# Interface variants of a minibinder against NuoE

The target was bacterial NuoE, a subunit of the respiratory enzyme NADH-quinone oxidoreductase. Its binding site comprised two helical stretches and their adjoining loops, with a hydrophobic, largely aromatic patch and several lysines.

Target sequence: MGIQDQVEDRALVDLSLIDPIIEKYGKVKGSTITILQGVQETYGFLPSETLTYIAKKTGMKEAKLYGVATFYTQFRMKPVGKNLIMLCQGTACHVNGASAIEKAIVEELGICEGETTSDGIFTFTNVACLGCCSLAPVMMINGETYAKLTPEKTVGVLRELRAEAQSEMEVS

Starting binder, 77 residues in three helices: PSKAEIFRRFRRLVHDQWDEMERNGGPTYEGHRELMRKIQRFYIDYPQLSEEEQDELEDIEDDILEERMREWKERHQ

This is the structural model for those sequences.
């Protein structure tokens, strides 16, 4: 196992995708937010290697980019997993046991709210309301709604999605 | 206006926008975008600034924002 294997894993993000953003805004003073927004729109988050790349290409200080990126909650510095879990913690879901559902997610995936699993398959977040009060407890994963959840149903859904994602990663 | 006066105006612009954000409930993404627009306008309004002078102002901006962000986080974390 060589050092090169670890470097190749870090190069999965195609840096050339943000070259147009850098070309358009890289020499424009006061463009930090615009550039970061464009990067996040491209990848769904702000990969740390893109901040290094932008700094190298534009002369902007990497510390400035990181400072802005980590200060505002609008920006996401962690990779968005293949499956974004949004668990409703609104009043209706809370009284119907959303806390037990959260516990099941945390225990099955080994991550807390706001985190992404180490294999990149799941990101878990709580949200205030999904607008689906009659379906409580409810979560949404990649736009698909899973309603009237129990801990057992929740774990079953997660395991099925994990198996699907693992199969896809082995083929690619 | 002299270089020193232009630089004083720039510092005031950055501090004033940050102060405005704090008065309105704290710094936000949208407030920071407004600061960026004001900075872009500033460079349009002072085309006599050399590239070196603009780099100096960018360092000043960075120093101010780093200090103000650190102070805000310390007070609210």
């Amino acid at each position: 196992m060589g050092i090169q294997d670890q470097v190749e894993d870090r190069a999965l993000v195609d840096l050339s995708l943000i070259d147009p953003i850098i070309e358009k805004y890289g020499k424009v003073k006061g463009s930090t937010i615009t550039i970061l927004q464009g990067v996040q729109e491209t990848y769904g988050f702000l990969p740390s290697e893109t901040l290094t790349y932008i700094a190298k290409k534009t002369g902007m200080k990497e510390a400035k980019l990181y400072g802005v990126a980590t200060f505002y909650t609008q920006f996401r510095m962690k990779p968005v997993g293949k499956n974004l879990i949004m668990l409703c913690q609104g009043t209706a879901c809370h009284v119907n046991g959303a806390s037990a559902i959260e516990k099941a997610i945390v225990e099955e995936l080994g991550i807390c709210e706001g985190e992404t699993t180490s294999d990149g398959i799941f990101t878990f977040t709580n949200v205030a309301c999904l607008g689906c009060c009659s379906l409580a407890p409810v979560m949404m994963i990649n736009g698909e709604t899973y309603a009237k959840l129990t801990p057992e149903k929740t774990v079953g859904v997660l395991r099925e999605l994990r198996a699907e994602a693992q199969s896809e990663m082995e083929v690619s | 206006p002299s270089k020193a006066e232009i630089f004083r105006r720039f510092r005031r612009l950055v501090h004033d926008q940050w102060d405005e954000m704090e008065r309105n409930g704290g710094p936000t993404y949208e407030g920071h975008r407004e600061l960026m627009r004001k900075i872009q306008r500033f460079y349009i309004d002072y085309p006599q600034l050399s590239e070196e002078e603009q780099d100096e102002l960018e360092d000043i901006e960075d120093d101010i924002l780093e200090e103000r962000m650190r102070e805000w986080k310390e007070r609210h974390q």

All structures and effects on binding described here were computed, not measured. Each step mutated the incumbent, meaning the best design up to that point, and was compared with it.

## Helix 2 and neighboring positions

Step 1 made M36->E in binder helix 2, where methionine lay against target G30 and I33. The mutation was predicted to strengthen binding and was carried forward. Glutamate contacted target G30 through I33 and accepted hydrogen bonds from the backbone of T32 and I33. These residues begin a target helix, so the carboxylate probably capped exposed backbone NH groups, which methionine could not do.

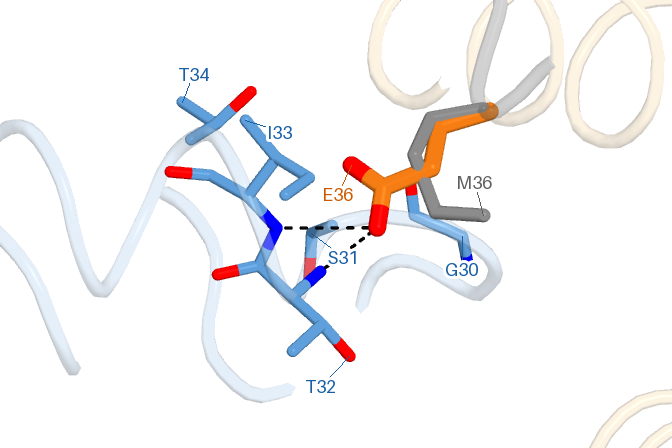
M36->E beside target G30 to T34, with the old side chain in gray, the new one in orange and target residues in blue. In every panel, a dashed line is a polar contact in that particular model; a bond that most other predictions lack is treated as absent in the text.

Step 2 combined H32->R + E58->W. Binder H32 had touched target I33 and hydrogen-bonded to Y72, while binder E58 had formed a salt bridge with target K29. The variant came out far behind in the prediction and was dropped. It could not be placed reliably on the target, so no contacts explained the loss, and neither mutation could be blamed alone.

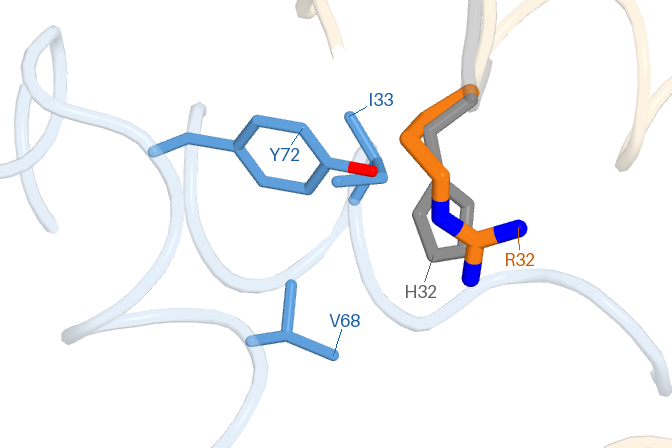
H32->R overlaid on the incumbent's pose, near target I33, V68 and Y72.

Step 3 introduced M69->V in helix 3, at a methionine that rested on target F71 and Y72. This was predicted to weaken binding greatly, and M69 was kept. Valine reached F71 but not Y72. A short, branched side chain probably covered the aromatic surface less well, and valine also tends to suit helices poorly.

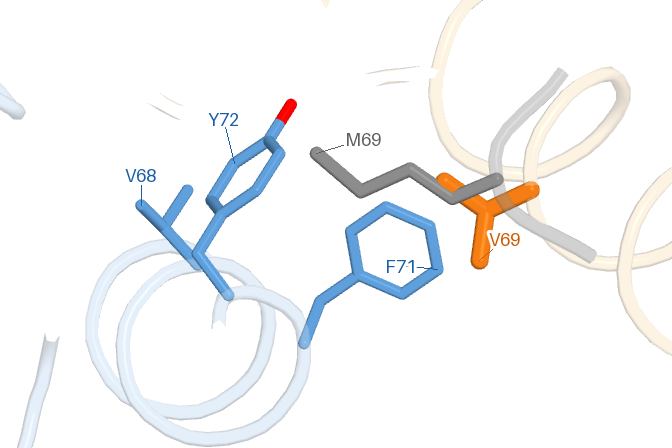
M69->V with target V68, F71 and Y72.

In step 4, Q40->L replaced a helix 2 glutamine that touched target V28 and hydrogen-bonded to the backbone of K29 and G30. The prediction put the variant behind the incumbent. Leucine made no lasting contact with the target, suggesting that the exposed backbone of this loop needed a polar partner.

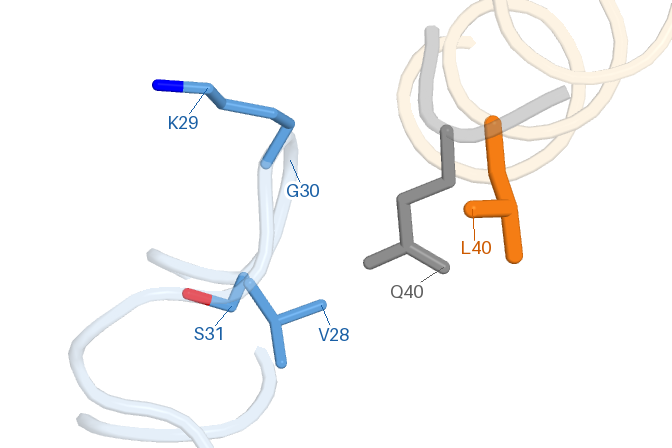
Q40->L beside the target loop from V28 to S31.

## Around the aromatic patch

Step 5 paired P27->I + E58->Y. Binder P27, in the loop before helix 2, had leaned on target F71, and binder E58 had been salt-bridged to target K29. Together the mutations were predicted to weaken binding, and neither was retained. Isoleucine touched target F71 and Y72, while tyrosine lay against target K64. The lost salt bridge or the loss of proline's rigidity may have outweighed these new contacts.

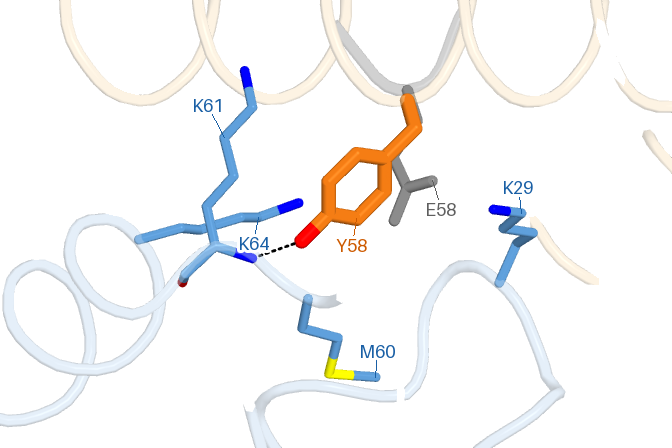
E58->Y among target K29, M60, K61 and K64.

Step 6 tested P27->Y + Y29->K, changing the same proline next to target F71 and a helix 2 tyrosine that contacted target I33, Y72, Q74 and F75. This pair came out behind in the prediction. Binder Y27 still met target F71, and the new lysine kept its predecessor's partners and added target Q37. Elsewhere, binder H32 gained contact with target V68, but binder W18 lost target F71. That loss, or a charge placed among hydrophobic groups, could have been responsible.

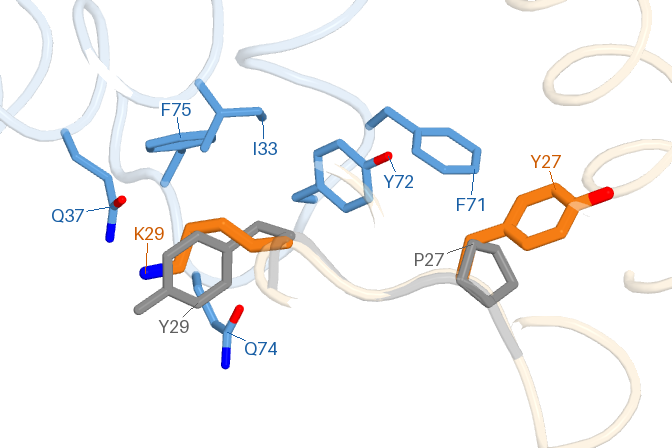
P27->Y + Y29->K with target I33, Q37, F71, Y72, Q74 and F75.

Step 7 made E66->M in helix 3, where glutamate had no persistent target contact. The variant came out ahead in the prediction and became the incumbent. Methionine settled against target G67, although binder R33 lost a hydrogen bond to target Q37 and binder M69 lost contact with target Y72. Glycine leaves a hollow on a helix surface, which the flexible, nonpolar side chain plausibly filled.

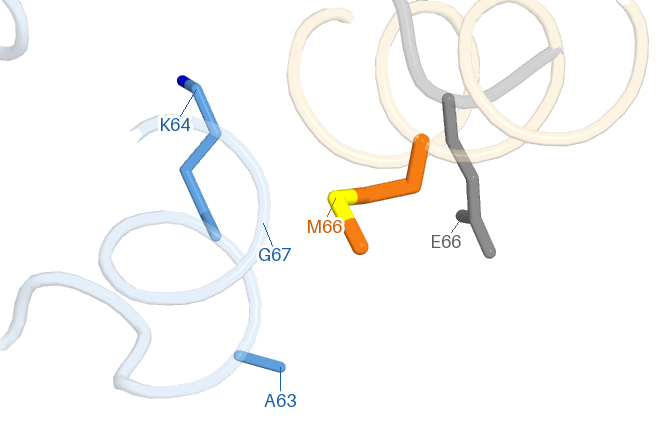
E66->M opposite target A63, K64 and G67.

Step 8 introduced E36->I + M69->S. Binder E36 had hydrogen-bonded to the backbone of target T32 and I33, and binder M69 had touched target F71. Binding was predicted to weaken sharply, so the incumbent stood. No dependable model of the complex emerged. Isoleucine cannot cap a helix and serine offers little nonpolar surface, so either or both may have contributed.

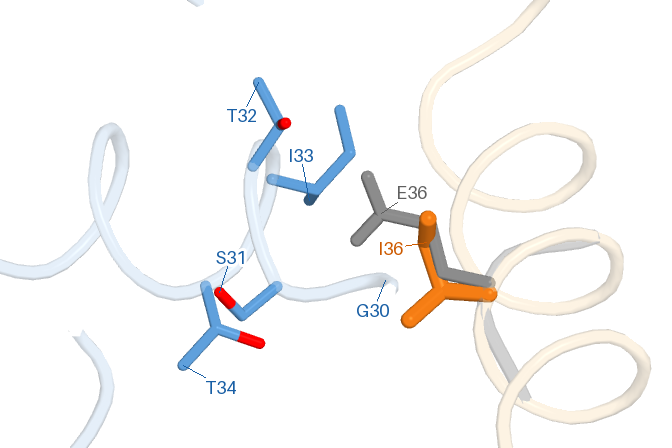
E36->I overlaid on the incumbent's pose, beside target G30 to T34.

In step 9, Q40->I + M69->W replaced the glutamine bonded to the target G30 backbone and the methionine next to target F71. The variant fell far behind in the prediction. Isoleucine touched only target V28, whereas tryptophan spread across target G67, V68, F71 and Y72 and hydrogen-bonded to Y72. Binder W18, however, lost target F71. The bulky ring may have disturbed the surrounding packing, and the missing backbone bond at position 40 was another possible cost, as in step 4.

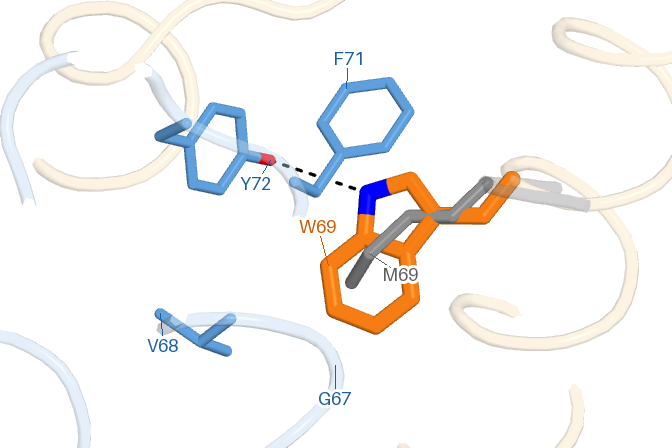
M69->W with target G67, V68, F71 and Y72.

Step 10 combined Y29->L + R33->A in helix 2. The tyrosine had contacted target I33, Q74 and F75 and hydrogen-bonded to Q37, and the arginine had lain against target I33. The pair was predicted to strengthen binding, and both mutations were carried forward. Leucine touched target I33, Y72, Q74 and F75 without the hydrogen bond, while alanine only grazed target I33. A compact hydrophobic residue may have fitted the patch better, or removing arginine may have helped near a lysine-rich site; the effects were not separated.

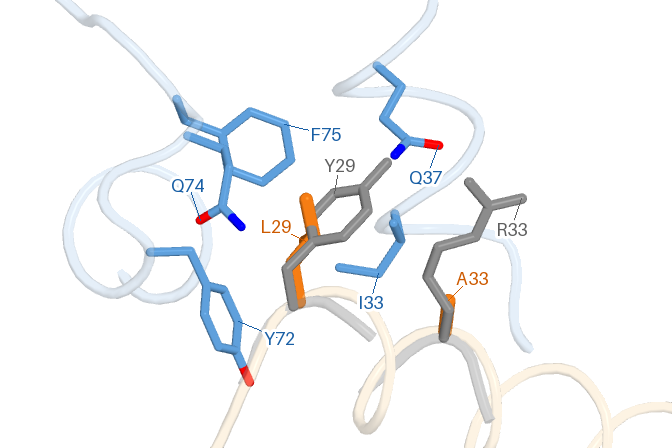
Y29->L + R33->A facing target I33, Q37, Y72, Q74 and F75.

## The target lysines and adjoining backbone

Step 11 made D59->E at a helix 3 aspartate that formed a salt bridge with target K61. Predicted binding was essentially unchanged, and D59 stayed. Glutamate made the same bridge, probably because the flexible lysine accommodated either length of acid.

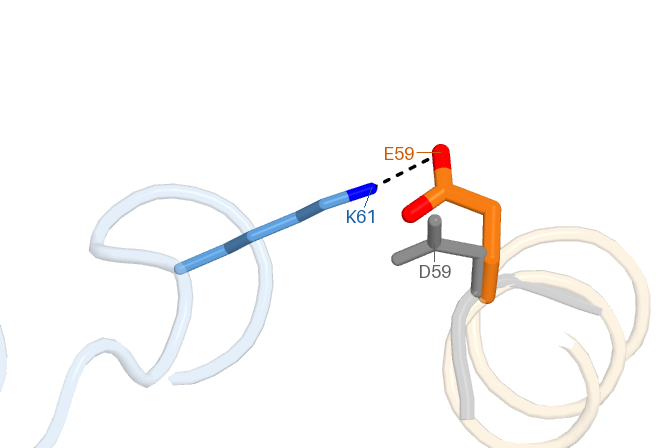
D59->E next to target K61.

Step 12 tested E58->M + D59->E, at acids paired with target K29 and K61, respectively. The variant came out about level in the prediction and was not adopted. Methionine lay along target K29, and the bridge to K61 persisted. Binder E51 picked up a salt bridge to target K29, which may have compensated for the one removed. Binder H32 and Q40 also gained contacts, with target V68 and V28, respectively.

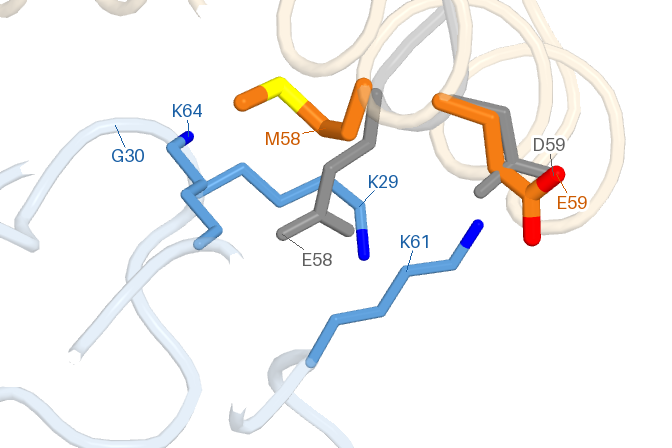
E58->M + D59->E with target K29, G30, K61 and K64.

Step 13 introduced H32->F + E36->Y. The histidine had touched target I33 and hydrogen-bonded to Y72, and the glutamate had engaged the backbone of target T32 and I33. The prediction placed this variant far behind the incumbent. Its position on the target was too uncertain for contacts to be read. Loss of the polar interactions and crowding by larger rings were both plausible causes.

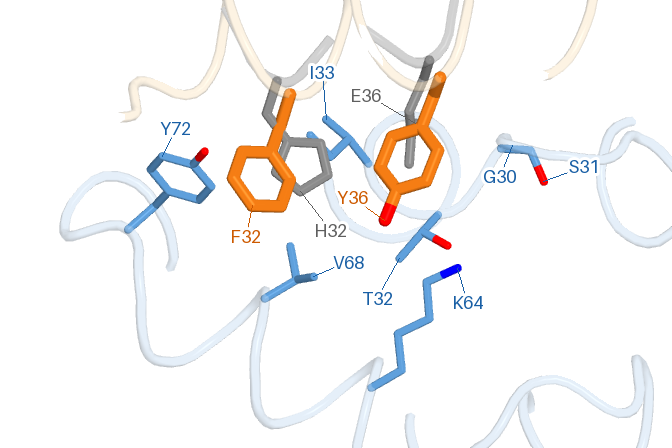
H32->F + E36->Y overlaid on the incumbent's pose, near target G30 to I33, K64, V68 and Y72.

In step 14, Q40->D + D55->E altered the glutamine bonded to the target G30 backbone and a helix 3 aspartate salt-bridged to target K29. The combination was predicted to weaken binding and was set aside. Binder D40 only brushed target V28 and K29, and binder E55 held no consistent contact. Binder E36 gained a hydrogen bond to target T32 and binder E58 gained packing against target K29, but these apparently did not repay the losses. Aspartate was perhaps too short to stand in for glutamine, and it lacks an amide donor.

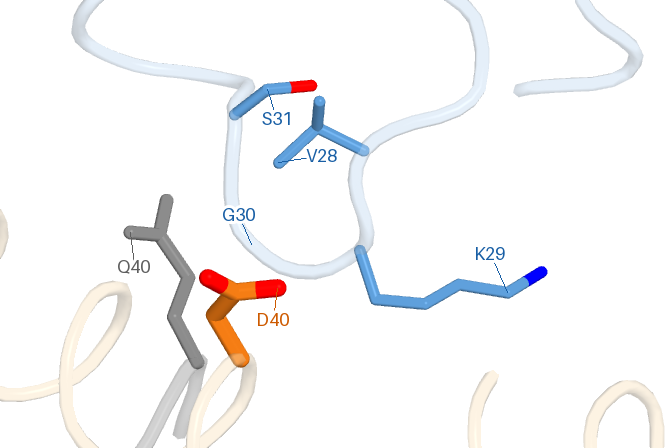
Q40->D beside target V28, K29, G30 and S31.

Step 15 made Y43->R in helix 2, where tyrosine rested against target K29. The variant came out behind in the prediction, and Y43 was kept. Arginine still touched K29, so the contacts alone did not explain the result. Repulsion between the positive side chains was a likely cause.

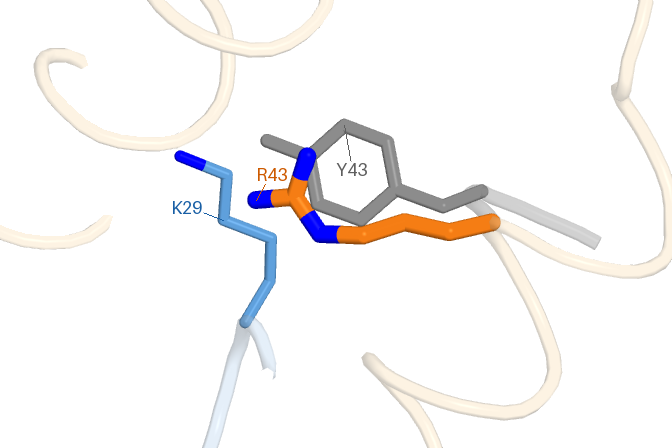
Y43->R next to target K29.

## The whole interface

The best design was the incumbent from step 10, carrying Y29->L + R33->A + M36->E + E66->M. It came out far ahead of the starting binder in the prediction, and its interface was modelled with confidence.

Final binder sequence: PSKAEIFRRFRRLVHDQWDEMERNGGPTLEGHAELERKIQRFYIDYPQLSEEEQDELEDIEDDILMERMREWKERHQ

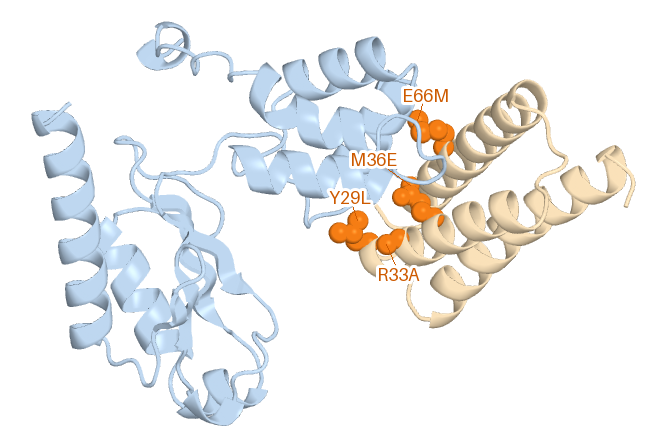
The whole final complex, with the target in pale blue, the binder in pale orange and side chains that differ from the start as orange spheres.

The predictions favored polar binder side chains opposite exposed target backbone: glutamate at 36 for target T32 and I33, and glutamine at 40 for target G30. Binder H32, bonded to target Y72, also appeared worth keeping, although it was only changed in pairs. Over the nonpolar surface, they favored methionine at 66 against target G67, methionine at 69 against target F71, and leucine at 29 together with alanine at 33. Binder W18, P27, W72 and K73 completed the packing around target F71.

Binder acids at 55, 58, 59, 61 and 62 met the target lysines, with some latitude at 58 and 59, and tyrosine was preferred to arginine at 43. The changes to avoid, according to the predictions, were hydrophobic residues at 36 or 40, a positive charge at 43 beside target K29, and a shortened side chain at 69. Large aromatics introduced to this interface, tested only in pairs, never brought a predicted gain, even when they touched more of the target.